Client: The target is a DUF7662 domain-containing protein from Actinomycetes.

Target sequence: MGKYDGLRDYLAGLPAHVTAEALSFEAVEKLVGELPPSARRPSNFWANNSHTQAIAWRDAGWHVDSVRLDAGRVVFVRGTRGGTQAARKAAKAAAARAEVIGGDGTGG

Starting binder: SREEFRRLAKDGLENVNENGEISIPGFEPQSFVVKPTGVLQFYFDENGPALEYQAKSREHAIEILTEVLLSLDDQ

Backbone model:
Amino acid sequence: MGKYDGLRDYLAGLPAHVTAEALSFEAVEKLVGELPPSARRPSNFWANNSHTQAIAWRDAGWHVDSVRLDAGRVVFVRGTRGGTQAARKAAKAAAARAEVIGGDGTGG
Amino acid sequence: SREEFRRLAKDGLENVNENGEISIPGFEPQSFVVKPTGVLQFYFDENGPALEYQAKSREHAIEILTEVLLSLDDQ
Repeated sequence: MGKYDGLRDYLAGLPAHVTAEALSFEAVEKLVGELPPSARRPSNFWANNSHTQAIAWRDAGWHVDSVRLDAGRVVFVRGTRGGTQAARKAAKAAAARAEVIGGDGTGG
Repeated sequence: SREEFRRLAKDGLENVNENGEISIPGFEPQSFVVKPTGVLQFYFDENGPALEYQAKSREHAIEILTEVLLSLDDQ
């Protein structure tokens, strides 16, 4: 019934082993219709709070981890913020280091 | 004003520390980082997602950060 139900249903339907899902804003729009301008600008639109859109991805068991505003891409991660705040910060720092190292190693 | 925020963004980008952190007077609780790749990273709240934007040049970074500051002020 709600505007964001298509996104909720999409995320809820992903296989259990999928723990991260990157979507373009265009892919999100295919699920929910046109995103408001705030989604594409520096704003709290993608915050993991009680906003209508946030309720949709949180009800599916996911949260927003990062948004590349310039590329129009959002990364959803399974779980309700990945546990403790300290664990989430550590995981994000480790992922950032791995991205630099892994990209180099994979290409080689 | 836009001119004032542009000045703050420019000054902040001139004083980036060794960890890529940017300090902007009046926005001290906010976290702004420039990554080695030129990506500007910031958060609208402590537990919110990382919001990121690729800068293509120094002038572009100033423009991006100016828009971020304007958005935060409009909050």

Consultant: All structures and binding outcomes here come from computation, not measurement.

Client: Is changing the binder's F to R at position 44, Y to F at position 53 and S to K at position 71 likely to harm binding?

Consultant: Yes, likely very harmful. Binder F44 originally lies against target P42, S43 and N44, Y53 against target L69 and D70, and S71 hydrogen-bonds to the target's P42 backbone. The variant cannot be placed reliably, and no single substitution can be blamed. The starting design remains the incumbent.

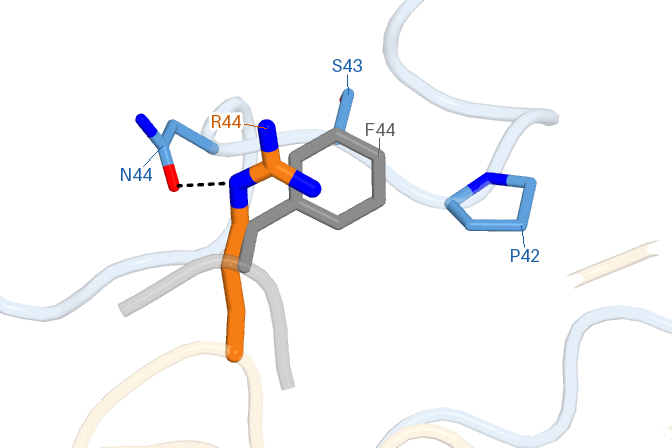
F to R at position 44 near target P42, S43 and N44, with the old side chain gray, the new one orange and target residues blue. Only one of the repeated predictions is pictured each time, with dashes for its possible hydrogen bonds; a bond that most other predictions lack is treated as absent in the text.

Client: With F to M at position 42, D to P at position 45 and E to R at position 46, does the binder become less sticky?

Consultant: Yes, it is predicted to be less sticky. The new proline rests on target A47, but position 42 leaves target P42, position 46 leaves target Q85, and binder P49 slips off target S66 and V67. The losses seem to outweigh the gain.

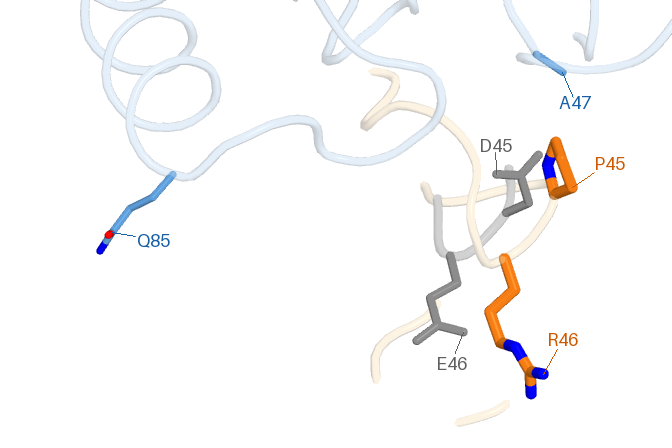
E to R at position 46 and D to P at position 45, with target A47 and Q85.

Client: Does E to I at position 52 enhance affinity over the incumbent?

Consultant: No, predicted affinity is greatly diminished. Both residues, in the binder's third strand, pair through the backbone with target V67 and L69 and lie against target R68. These unchanged contacts don't explain the drop, though an acid plausibly suits that arginine better.

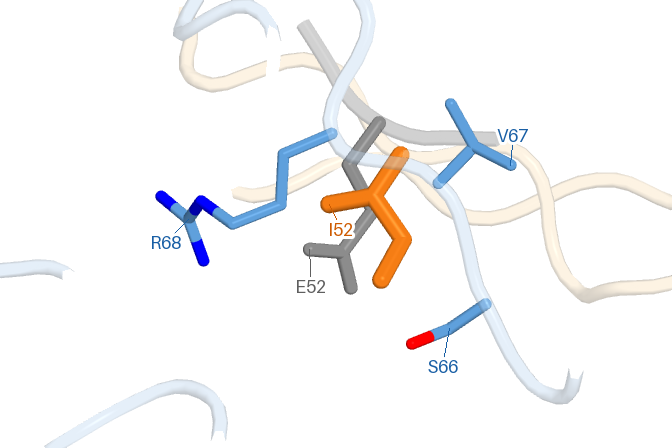
E to I at position 52, with target S66, V67 and R68.

Client: P to E at position 49: good idea or bad idea?

Consultant: Bad idea; modelled binding drops sharply. This loop proline nestles among target W46 and V64 through V67, whereas glutamate yields no dependable pose. The partly hydrophobic patch probably prefers a compact, rigid ring.

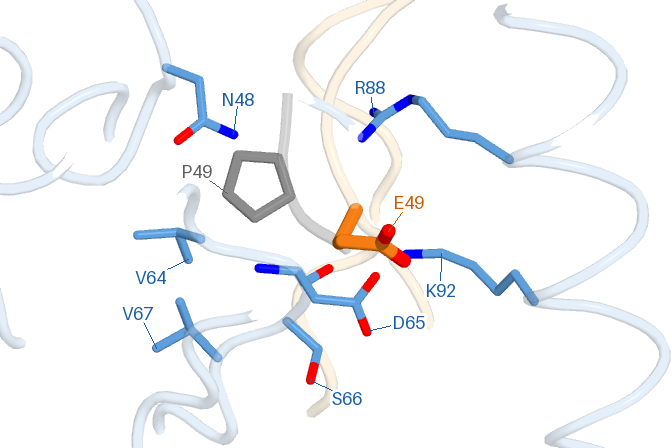
P to E at position 49, overlaid on the earlier pose, near target N48 and V64 through V67.

Client: Is Q to G at position 75 likely to be harmful?

Consultant: Yes, likely harmful. The binder's terminal glutamine only grazes target S43 and N44, and glycine makes no lasting contact. So small a change hardly explains the result.

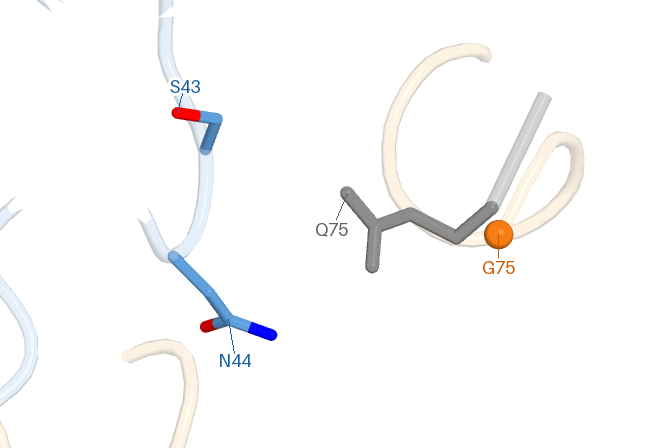
Q to G at position 75, with target S43 and N44.

Client: Does Q to K at position 54 make the binder less sticky?

Consultant: No, it is predicted to be about equally sticky. Either residue hydrogen-bonds to target D70 through its backbone, which may be why the swap is tolerated. The incumbent keeps glutamine.

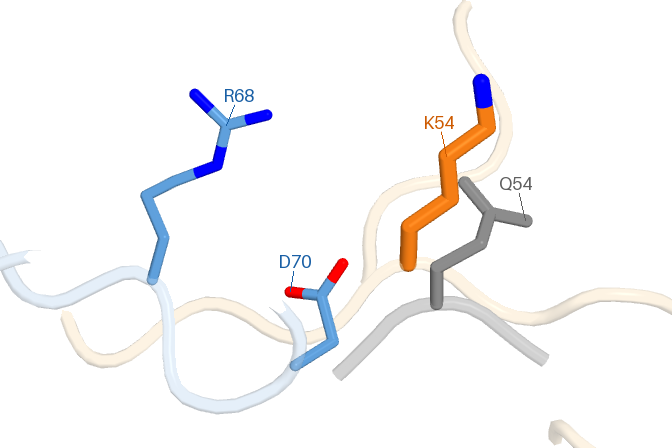
Q to K at position 54, with target R68 and D70.

Client: Do F to L at position 42, E to R at position 46 and P to Q at position 49 enhance affinity?

Consultant: No, computed affinity is much diminished. The original residues touch target P42, Q85 and the patch around W46 and V64, respectively, but the variant has no trustworthy placement. Losing the proline is a suspect, though it isn't isolated here.

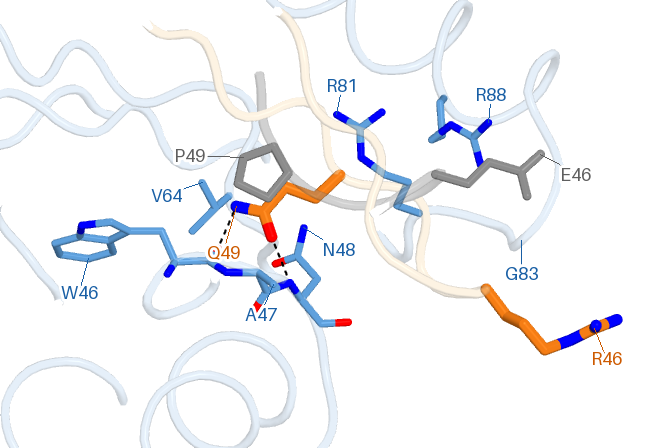
P to Q at position 49 and E to R at position 46, near target W46, V64 and R81.

Client: S to K at position 31, E to P at position 46 and S to D at position 71: good idea or bad?

Consultant: Good idea; predicted affinity rises, and this becomes the incumbent. Position 31 stays away from the interface, and position 46 lets go of target Q85. In the second helix, D71 trades serine's hydrogen bond for packing on target R41 and P42 and a salt bridge to R41.

The pose shifts: binder L51 reaches target L69, Q75 bonds to the target's P42 backbone, and P49 exchanges target S66 and V67 for A47. The charge pairing is an appealing explanation, but the substitutions share the credit.

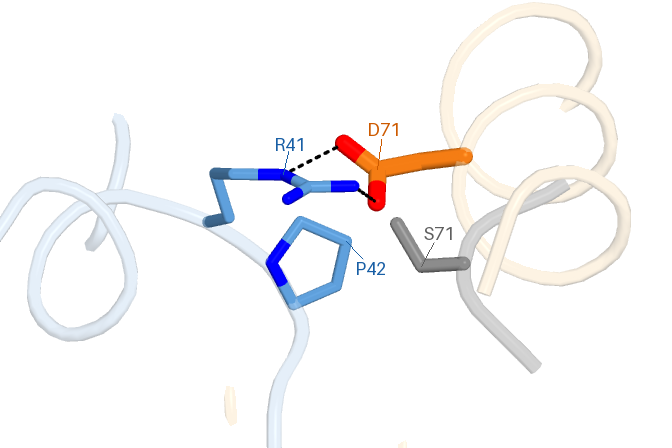
S to D at position 71, with target R41 and P42.

Client: Is P to F at position 49 likely to hurt?

Consultant: Yes, likely severely. Proline now sits against target W46, A47 and V64, and phenylalanine leaves the pose uncertain. Hydrophobicity alone apparently cannot replace proline's shape.

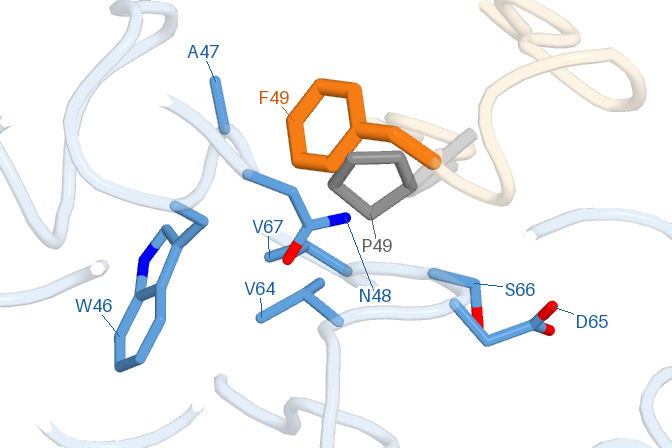
P to F at position 49, near target W46, A47 and V64.

Client: With G to S at position 48, is the binder less sticky?

Consultant: No, it is predicted to be stickier, and the serine joins the incumbent. Glycine only brushes target R81, whereas the backbones of binder S48 and P46 now hydrogen-bond to it. Binder N47 gains a backbone bond with target N48 and packs against target N49. Binder P49 loses target A47, and A50 its bond to target D65. Since the new bonds use the backbone, serine may work by steadying the loop.

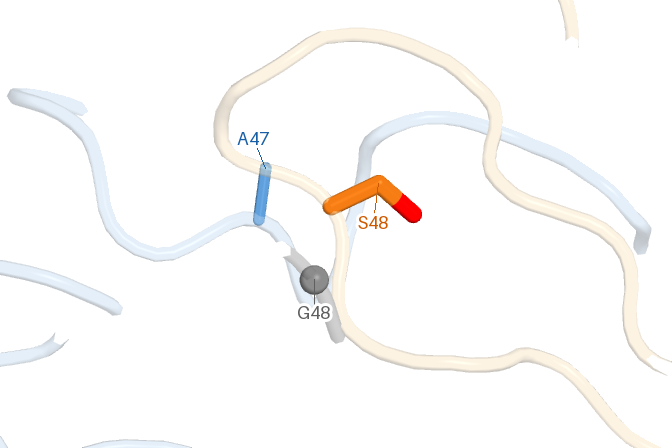
G to S at position 48 near target A47, with the old binder overlaid on the new pose.

Client: Does F to S at position 44 enhance affinity?

Consultant: No, predicted affinity falls steeply. Phenylalanine covers target S43 and N44, while serine scarcely reaches N44. The binder loop also loses its P46 bond to target R81 and its N47 contacts, so the ring may brace it.

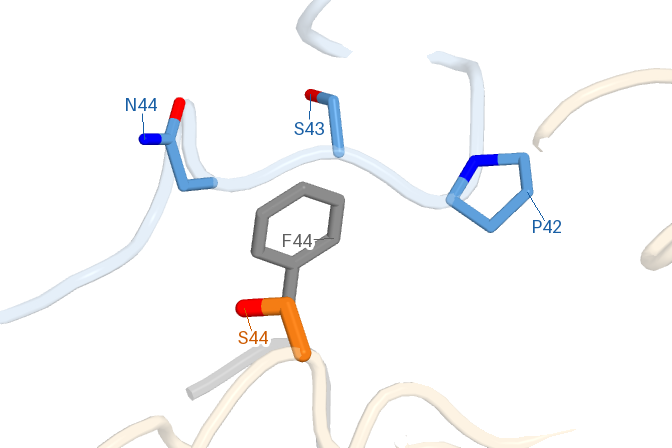
F to S at position 44, with target P42, S43 and N44.

Client: P to S at position 49, A to L at position 50 and Y to W at position 53: good idea or bad?

Consultant: Bad idea; computed binding drops heavily. Serine bonds to the target's W46 backbone and still touches V64, but loses D65. Leucine keeps the strand pairing with target V67, and tryptophan adds target P42 to its contacts. However, binder D71 and D74 lose their salt bridges to target R41, which may outweigh the additions.

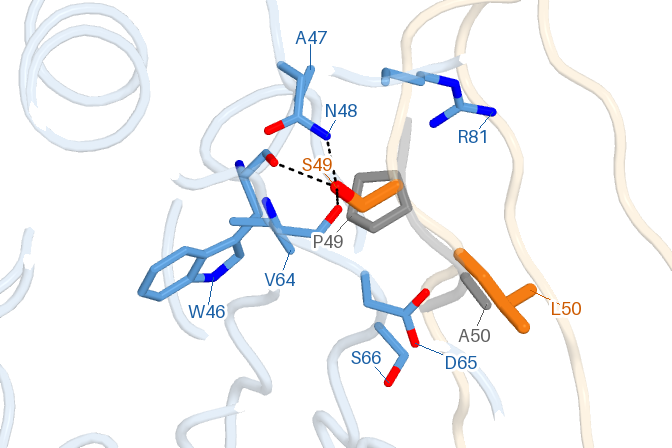
P to S at position 49 and A to L at position 50, near target W46, V64 and D65.

Client: Are F to H at position 44, P to F at position 49 and L to V at position 72 likely to be harmful?

Consultant: Yes, likely very harmful. Binder F44 and P49 normally pack against the target, and L72 skims target P42, but no convincing complex emerges. Phenylalanine at 49 was damaging alone, so this says little about the others.

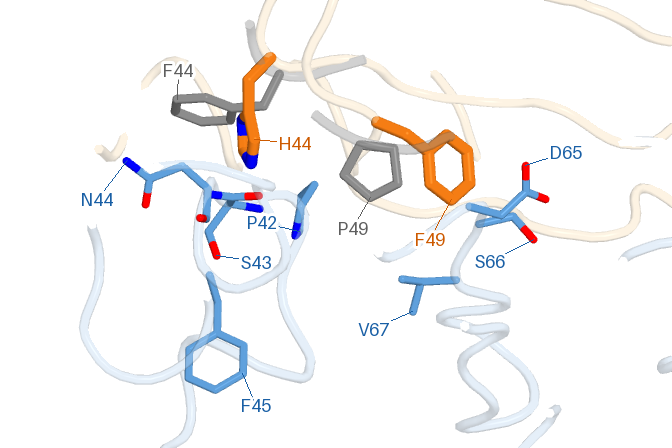
P to F at position 49 and F to H at position 44, overlaid on the earlier pose, near target P42 through F45 and D65 through V67.

Client: Do Y to H at position 53, D to N at position 71 and L to F at position 72 make it less sticky?

Consultant: Yes, less sticky in the prediction. Histidine keeps target D70 but loses L69, and neutral asparagine forfeits the salt bridge to target R41. F72 settles on target P42 while binder F42 comes off it. Any of these could contribute.

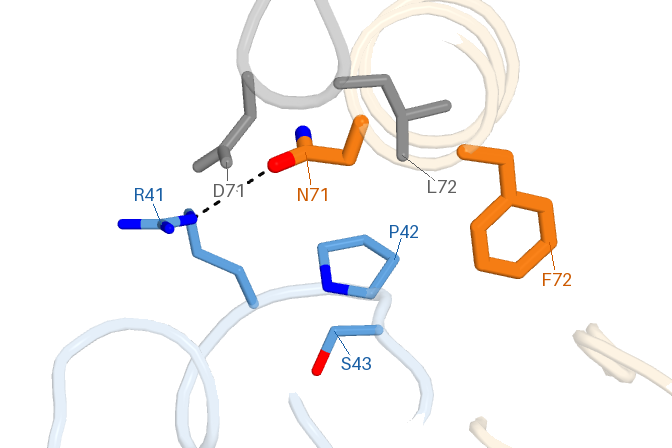
D to N at position 71 and L to F at position 72, with target R41, P42 and S43.

Client: Does P to L at position 49 enhance affinity?

Consultant: No, modelled affinity is far lower. Proline's fit against target W46, V64 and D65 gives way to an unresolved pose. Even an aliphatic replacement fares poorly, suggesting that proline's backbone constraint matters.

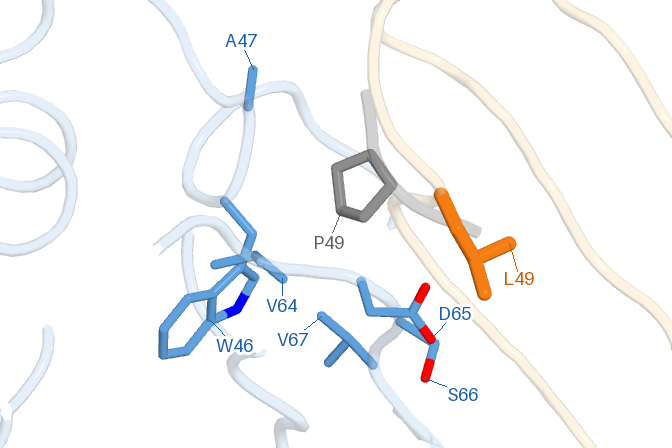
P to L at position 49, overlaid on the earlier pose, near target W46, V64 and D65.

Client: L to Y at position 72: good idea or bad?

Consultant: Bad idea; predicted binding drops a long way. Both residues only skim target P42. Binder A50 regains target D65 and Q75 meets target S43, but F42 loses target P42 and F44 loses target S43. As with phenylalanine here, the ring may disturb neighbouring packing.

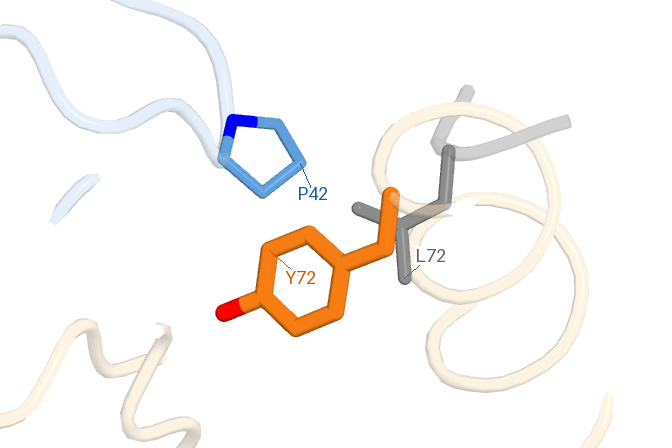
L to Y at position 72, with target P42.

Client: Is E to Q at position 52 likely to be harmful?

Consultant: Yes, likely very harmful. In the incumbent, E52 forms a salt bridge with target R68, despite the like charge of target E99 nearby. Glutamine keeps the strand pairing and packing but loses that bridge, and binder N47 leaves target N49. With size nearly unchanged, charge appears decisive, consistent with the isoleucine result.

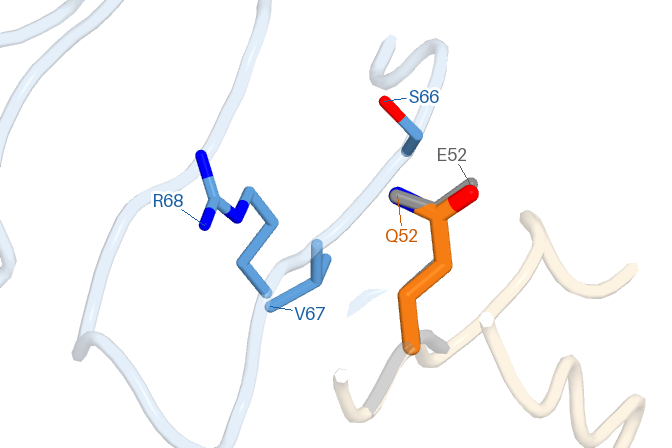
E to Q at position 52, with target S66, V67 and R68.

Client: Does Q to W at position 54 make it less sticky?

Consultant: Yes, it is predicted to be much less sticky. Tryptophan keeps the backbone bond to target D70 and adds packing on target R68, yet binder P46 and S48 lose target R81. The rigid bulk may shift the binder where flexible lysine did not.

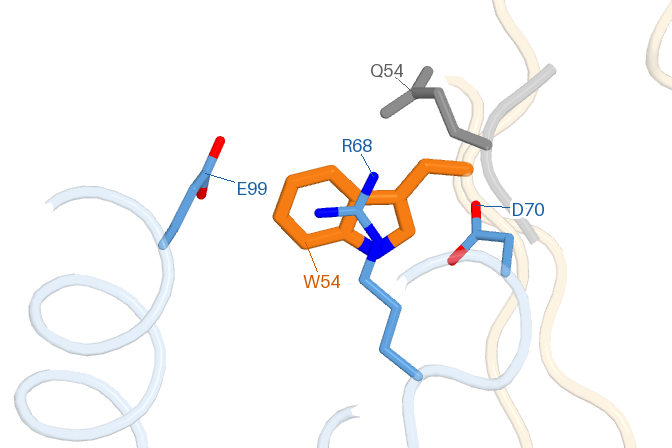
Q to W at position 54, with target R68, D70 and E99.

Client: Do A to H at position 50, L to I at position 51 and E to L at position 52 enhance affinity?

Consultant: No, predicted affinity is greatly diminished. Histidine adds contacts with target D65 and S66, but isoleucine loses target P42 and V67, keeping only L69. Leucine cannot form the salt bridge with target R68, and binder D74 loses target R41. The missing acid fits earlier results, though it isn't isolated.

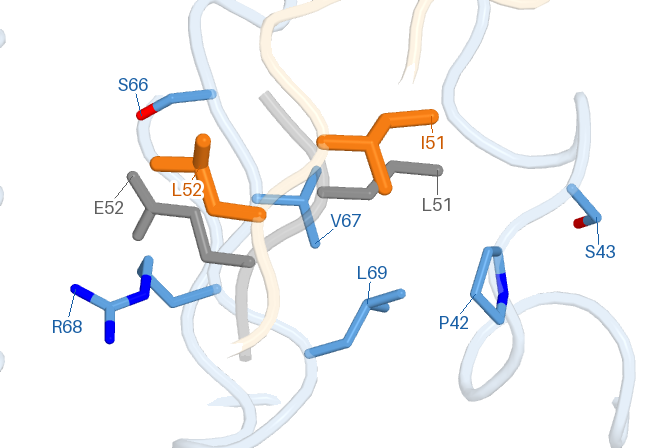
E to L at position 52 and L to I at position 51, near target P42, V67, R68 and L69.

Client: Which design is best overall?

Consultant: The one carrying S to K at position 31, E to P at position 46, G to S at position 48 and S to D at position 71. It is predicted to bind far better than the start, with a confidently modelled interface.

Final binder: SREEFRRLAKDGLENVNENGEISIPGFEPQKFVVKPTGVLQFYFDPNSPALEYQAKSREHAIEILTEVLLDLDDQ

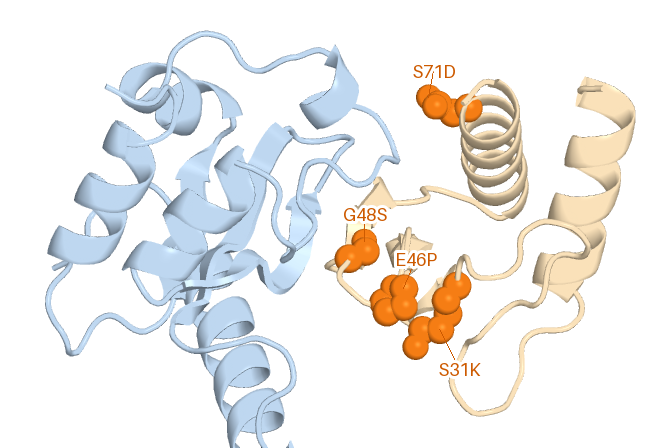
The final complex, with the target pale blue, the binder pale orange and side chains that differ from the start as orange spheres.

Client: What does this target want from a binder?

Consultant: The predictions favor a binder strand at positions 50 to 54 running along target V67 to D70, with glutamate at 52 facing target R68 and L51 and Y53 supplying packing. They favor proline at 49 against target W46 and V64, and serine at 48 in a loop whose backbone meets target R81. Around target P42 to N44, they favor keeping binder F42, F44 and Q75, with acids at 71 and 74 facing target R41, although support for F42 and D71 comes from combined substitutions and D74 is never varied.

They argue against replacing the binder's P49, neutralizing E52, shrinking F44 to serine, or putting large aromatics at 54 or 72. Position 54 seems to need only a flexible polar side chain, such as glutamine or lysine.